A helical surface that mixes exposed hydrophobic side chains with charges of both signs poses a double problem: a binder must cover the greasy groups while leaving the polar ones with partners or access to water. Small ribosomal subunit protein eS17 from Sulfolobaceae presented such a surface to a 116-residue nanobody.

Target sequence: MGNIYTRDIKRIGQQIYELYKDQITTDYEKNKELVKQVVDVYSKKVRNRIAGYITRKAKQASRPVEVTEQQEELEE

Starting nanobody: QLQLVESGGGLVQAGGSMRLSCAASGTLGIVIWGWHRQAPGKQRELVAKILHSKTKYDDSVKGRFTISRDNTKNTVYLQMNSLKVEDTAVYYCAADVLGRGGGTYWGQGTQVTVSS

The two are predicted to dock like this:
Amino acid sequence: MGNIYTRDIKRIGQQIYELYKDQITTDYEKNKELVKQVVDVYSKKVRNRIAGYITRKAKQASRPVEVTEQQEELEE
Amino acid sequence: QLQLVESGGGLVQAGGSMRLSCAASGTLGIVIWGWHRQAPGKQRELVAKILHSKTKYDDSVKGRFTISRDNTKNTVYLQMNSLKVEDTAVYYCAADVLGRGGGTYWGQGTQVTVSS
């Protein structure tokens, strides 16, 4: 099964990321609080998935471009 | 299925004001509302969008248009002030929905015509 992003979670997560960029951090718990405040739909499961997506994007954006020799990417 | 119904369009003199409304049928979880516009032969462009309390406006309407939502009525508004002939277009409401039936939903559009 794994962590599967649907088109909706990616689409909405991307828009939240862009609109709230200055408030988004690499801290999942802080991002979860933000998503809870700005997404007033009921589903906690969906909100948590959005927060996960946003957190991954924030971590990717804060990582400098670097040459990596590792066999596999470290991010999941 | 979510349906969006725009209202409030019509003919207005340059310098005038007009308010558009868009009501959603149903109670699907709308998280982002947008207004877009399209003049004949041109591509549809974003005018304004709102997510919770954050708004974004196209530069051409900034300071003149205001998007707002009524959290209790599944309705979004576009207040258009200081209208210009260049604002003439069909205005479309858009809604992004999460969950069952999720996706972007579009209204059929309402014509706004600004005369000099």

Each step mutated the best design so far, called the template, and was compared with it. All structures were predicted, and every outcome was inferred from them without any measurement. Residues are numbered sequentially along each chain, not by an antibody scheme.

## Step 1: I32H

The I32H mutation in CDR1 reduced predicted binding. The isoleucine had rested against target I12 and Q15, whereas the histidine variant could not be placed reliably. A polar ring was probably a poor substitute for an aliphatic group beside target I12.

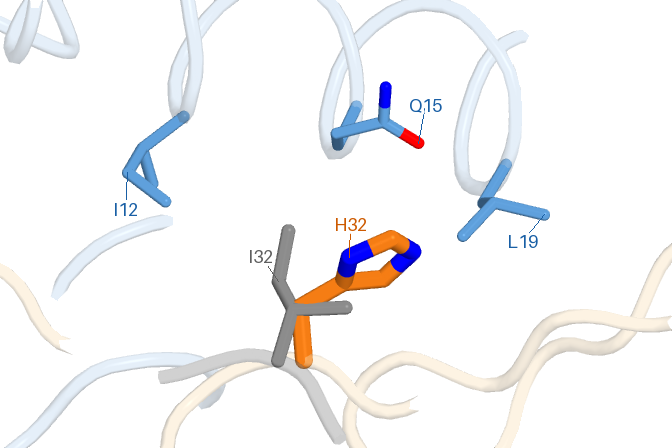
Binder I32H near target I12, Q15 and L19, with the old side chain gray, the new one orange and target residues blue. Here and below, any dashes link polar atoms that lie close in one sampled model; only those that persist from model to model count as bonds in the text.

## Step 2: K54R

The K54R variant, altered in CDR2, was expected to come out ahead of the template. Lysine had lain against target L19 and Y20. Arginine kept those contacts and added a salt bridge to target D22 and a hydrogen bond to the L19 backbone, while binder L51 gained contact with target Q15. The broad guanidinium group, with its several hydrogen-bond donors, apparently reached partners that lysine had missed. This variant became the template.

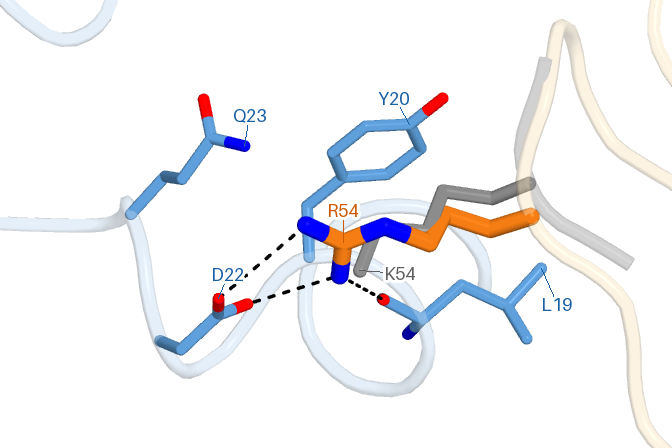
Binder K54R with target L19, Y20, D22 and Q23.

## Step 3: H52V

In silico, affinity declined sharply with H52V. This CDR2 histidine had packed against target Y20 and V38, and with valine no dependable binding mode emerged. The short, branched side chain may have been unable to span the two residues.

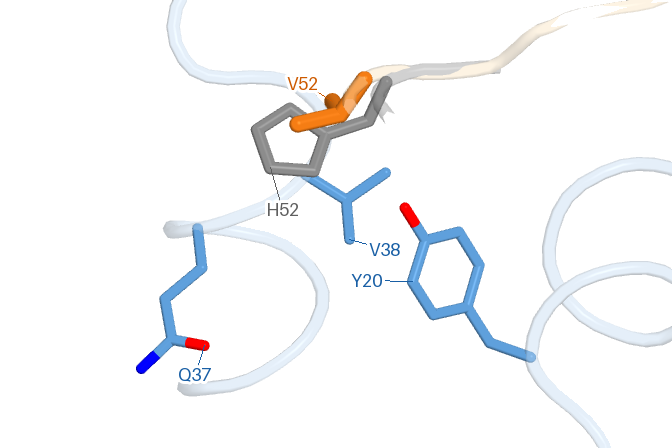
Binder H52V with target Y20, Q37 and V38.

## Step 4: H52I

The H52I mutation greatly reduced modelled binding. Isoleucine offered more hydrocarbon than valine for target Y20 and V38, yet the placement of the nanobody was again uncertain. This suggested that histidine's flat shape or polarity mattered more than hydrophobicity alone.

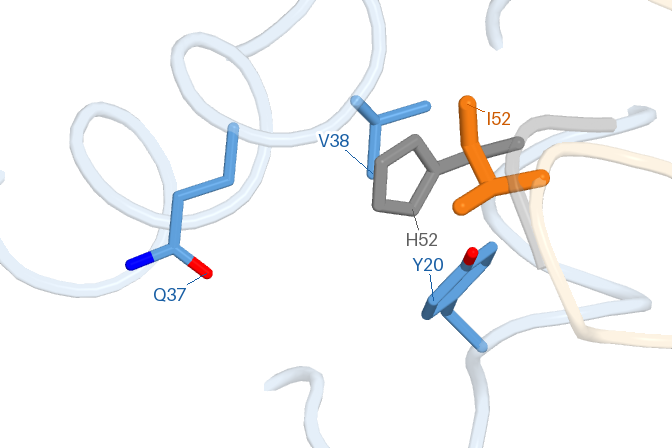
Binder H52I beside target Y20, Q37 and V38.

## Step 5: H52V/D96L

The H52V/D96L variant was predicted to fall far behind the template. It replaced both the histidine lying against target Y20 and V38 and a CDR3 aspartate that, in this template, only grazed target I12. No convincing complex resulted. Because H52V alone had been very damaging, the result showed only that D96L did not rescue it.

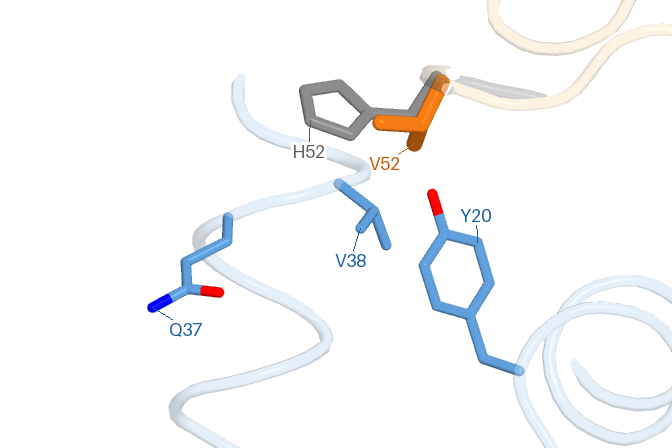
Binder H52V in the double mutant, laid onto the template's pose, with target Y20, Q37 and V38.

## Step 6: H52K

Computed affinity declined with H52K. Lysine stayed against target V38 and formed a hydrogen bond to the target Q37 backbone, but gave up target Y20. Binder S53 also lost its hydrogen bonds to that tyrosine, and binder L51 lost contact with target Q15. The new bond seemingly could not repay the disruption around it.

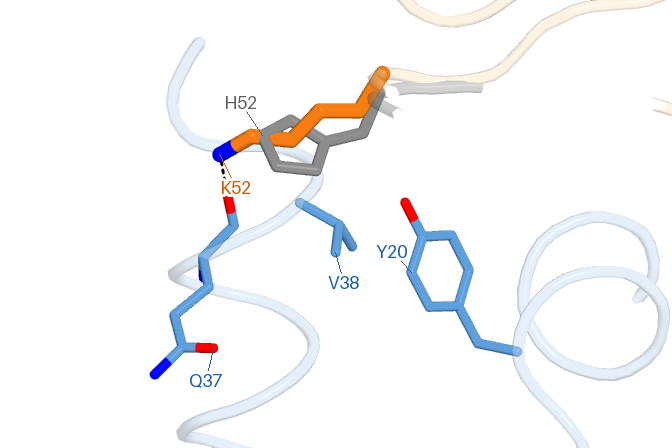
Binder H52K with target Y20, Q37 and V38.

## Step 7: R54F

The predicted effect of R54F was a large loss of binding. Phenylalanine could reproduce neither arginine's salt bridge to target D22 nor its hydrogen bond to the target L19 backbone. The variant had no trustworthy pose, but the loss of these polar links was a likely cause.

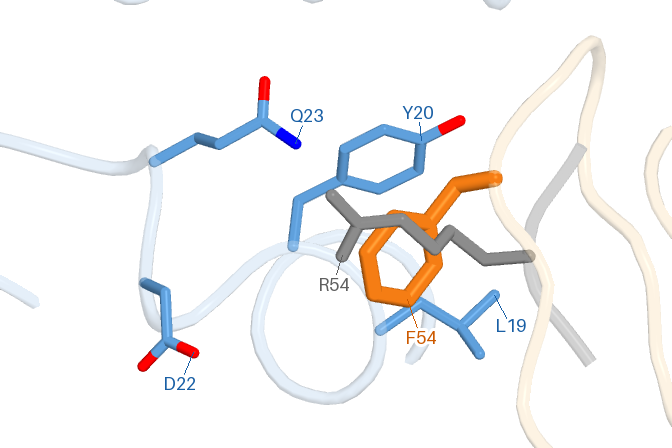
Binder R54F with target L19, Y20, D22 and Q23.

## Step 8: K56Y

The K56Y variant was expected to trail the template. This CDR2 lysine had lain along target E18 and formed a salt bridge with it, whereas tyrosine merely brushed target L19. A charge pair had apparently been traded for very little packing.

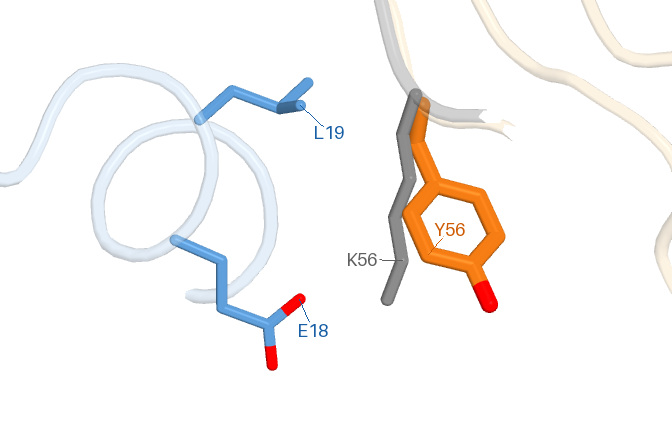
Binder K56Y beside target E18 and L19.

## Step 9: L98I

In silico, the affinity of the CDR3 variant L98I was on par with the template. Leucine had touched target D8, I12, Y42, V46 and I50. Isoleucine lost the last two, gained target I9 and preserved a backbone hydrogen bond to Y42. The exact pattern of packing here seemed to matter little, and the template kept leucine.

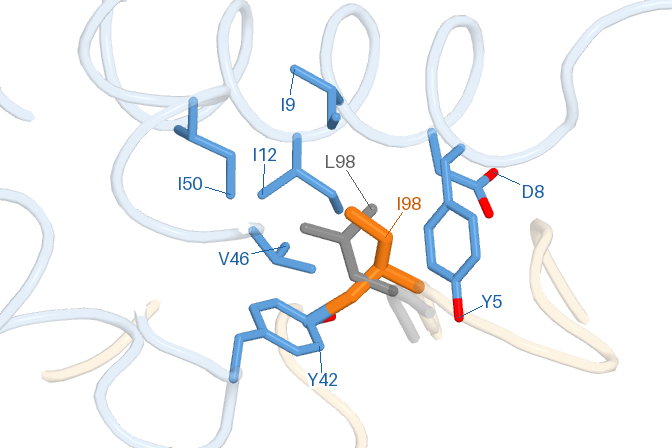
Binder L98I among target Y5, D8, I9, I12, Y42, V46 and I50.

## Step 10: R54Y

The R54Y mutation sharply weakened predicted binding. Arginine's contacts with target L19, Y20 and D22 gave way to an ill-defined complex. Tyrosine can donate a hydrogen bond, but like phenylalanine it lacks the positive charge and flexibility that this position appeared to need.

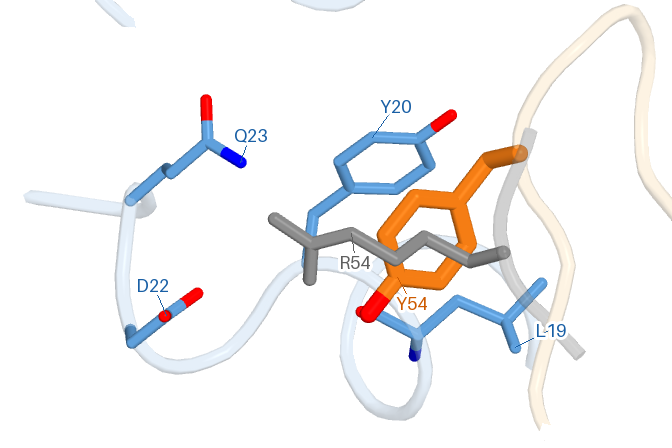
Binder R54Y with target L19, Y20, D22 and Q23.

## Step 11: I32V/G99Q

The I32V/G99Q variant was predicted to come out ahead of the template. Valine preserved isoleucine's contact with target Q15. In CDR3, glycine had lightly touched target Y5 and Y42, and glutamine instead grazed target D8. These small differences did not explain the gain, and neither mutation was tried alone. Both were carried into the new template.

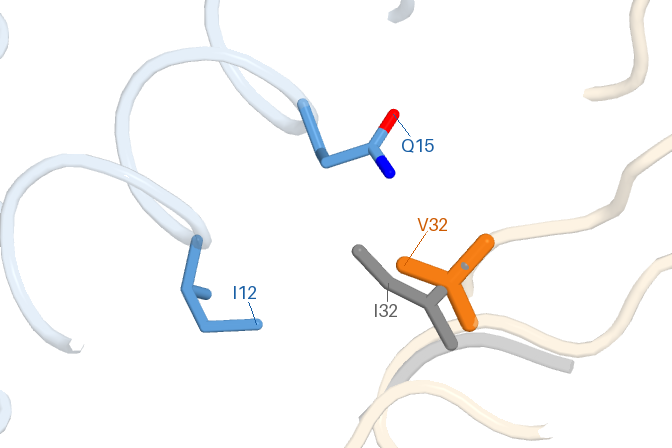
Binder I32V beside target I12 and Q15.

## Step 12: R54Y

Computed affinity fell steeply when R54Y was made on the new template. Arginine had still engaged target L19, Y20 and D22, and the tyrosine variant again could not be positioned with confidence. The changes in the other loops had evidently not made an aromatic ring acceptable here.

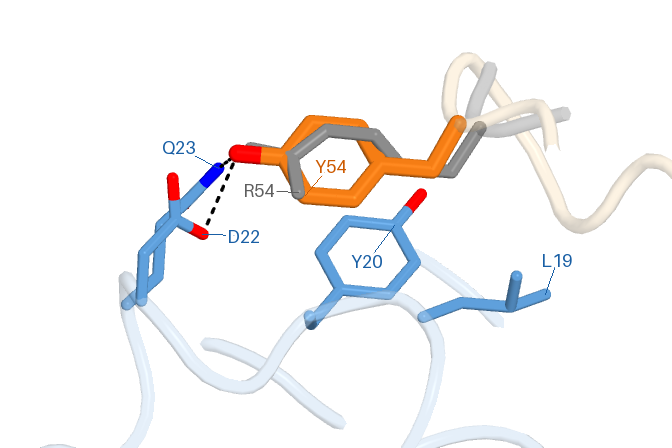
Binder R54Y near target L19, Y20, D22 and Q23.

## Step 13: S53N

The S53N mutation in CDR2 did essentially nothing to predicted binding. Asparagine, like serine, made both backbone and side-chain hydrogen bonds to target Y20. One small polar residue appeared to stand in for another, and serine was retained.

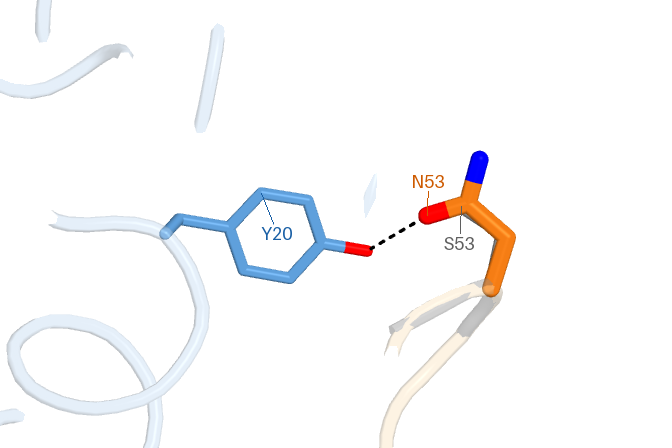
Binder S53N with target Y20.

## Step 14: L98S

The L98S variant was expected to outperform the template. Leucine had contacted target D8, I9, I12, Y42 and V46, with a backbone hydrogen bond to Y42, and serine kept only the packing against Y42. Elsewhere, binder G101 gained a backbone hydrogen bond to target D8, while binder L51 lost one to target Y20. The smaller residue may have let CDR3 settle differently, although the contacts did not fully account for the improvement. This variant became the template.

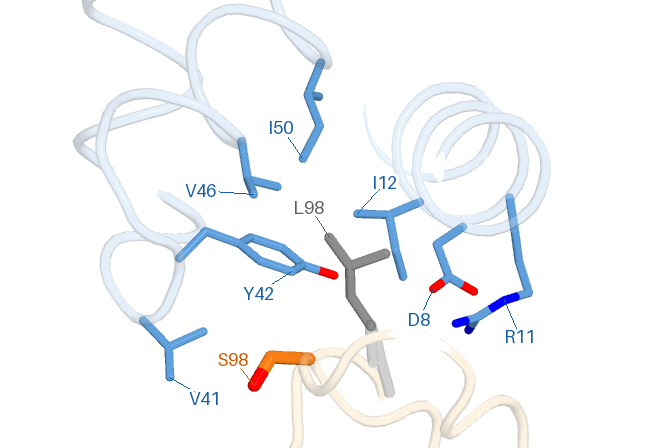
Binder L98S among target D8, R11, I12, V41, Y42, V46 and I50.

## Step 15: L51F

In silico, affinity dropped far below that of the template with L51F. This CDR2 leucine had nestled among target Q15, I16, L19 and V38, and phenylalanine exchanged the V38 contact for target V39. Binder V31 lost contact with target Y42, while binder S98 gained a backbone hydrogen bond to it. The larger ring may have fitted poorly between the helices, but these modest shifts did not explain the size of the loss.

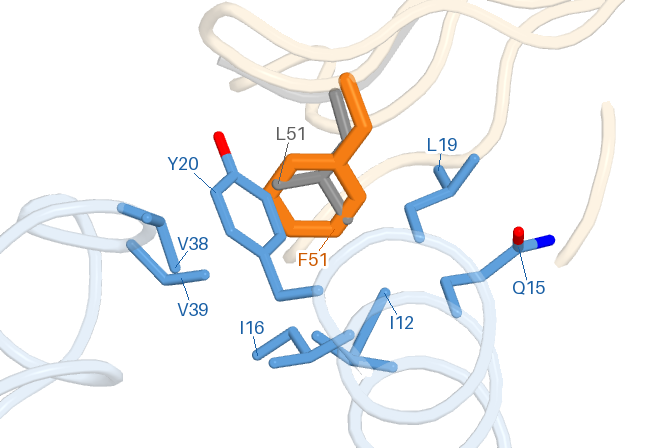
Binder L51F among target I12, Q15, I16, L19, Y20, V38 and V39.

## Step 16: S53K

The S53K mutation left modelled binding about the same. Lysine kept the backbone hydrogen bond to target Y20 but lacked the one made by serine's hydroxyl. Together with S53N, this suggested that the side-chain bond was dispensable. The template was unchanged.

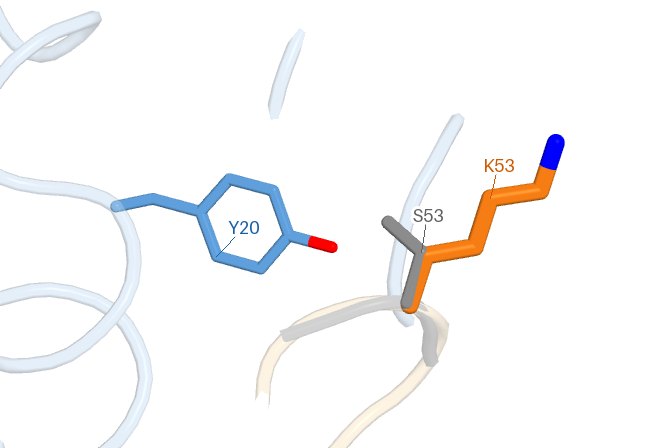
Binder S53K with target Y20.

## The final design and the preferences of the site

The best design was the I32V/K54R/L98S/G99Q variant from step 14. It was predicted to bind far better than the starting nanobody, with moderate confidence in the modelled interface.

Final nanobody: QLQLVESGGGLVQAGGSMRLSCAASGTLGIVVWGWHRQAPGKQRELVAKILHSRTKYDDSVKGRFTISRDNTKNTVYLQMNSLKVEDTAVYYCAADVSQRGGGTYWGQGTQVTVSS

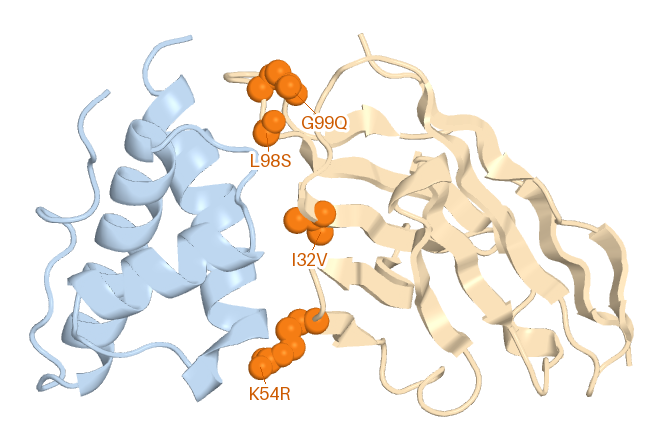
The whole final complex, with the target pale blue, the binder pale orange and side chains that differ from the start as orange spheres.

The predictions favored an interface carried by CDR2. It called for leucine at binder position 51 against target I16, L19 and V38, and histidine at 52 against target Y20 and V38. Beside these, arginine at 54 and lysine at 56 paired with target D22 and E18, respectively. Binder position 53 accepted different polar side chains, each retaining the backbone bond to target Y20.

Outside this core, the models favored an aliphatic residue at binder position 32 and small, polar serine at 98; valine at 32 and glutamine at 99 were supported only as a pair. Binder V31 covered target I12, V39 and Y42, and binder K49 and D96 formed salt bridges with target E18 and R11, though none of the three was varied alone.

The substitutions to avoid, according to the predictions, were aromatic rings at binder positions 51, 54 and 56, histidine at 32, and lysine or especially β-branched residues at 52. Overall, the modelled site preferred closely fitted packing flanked by complementary charges to added hydrophobic bulk.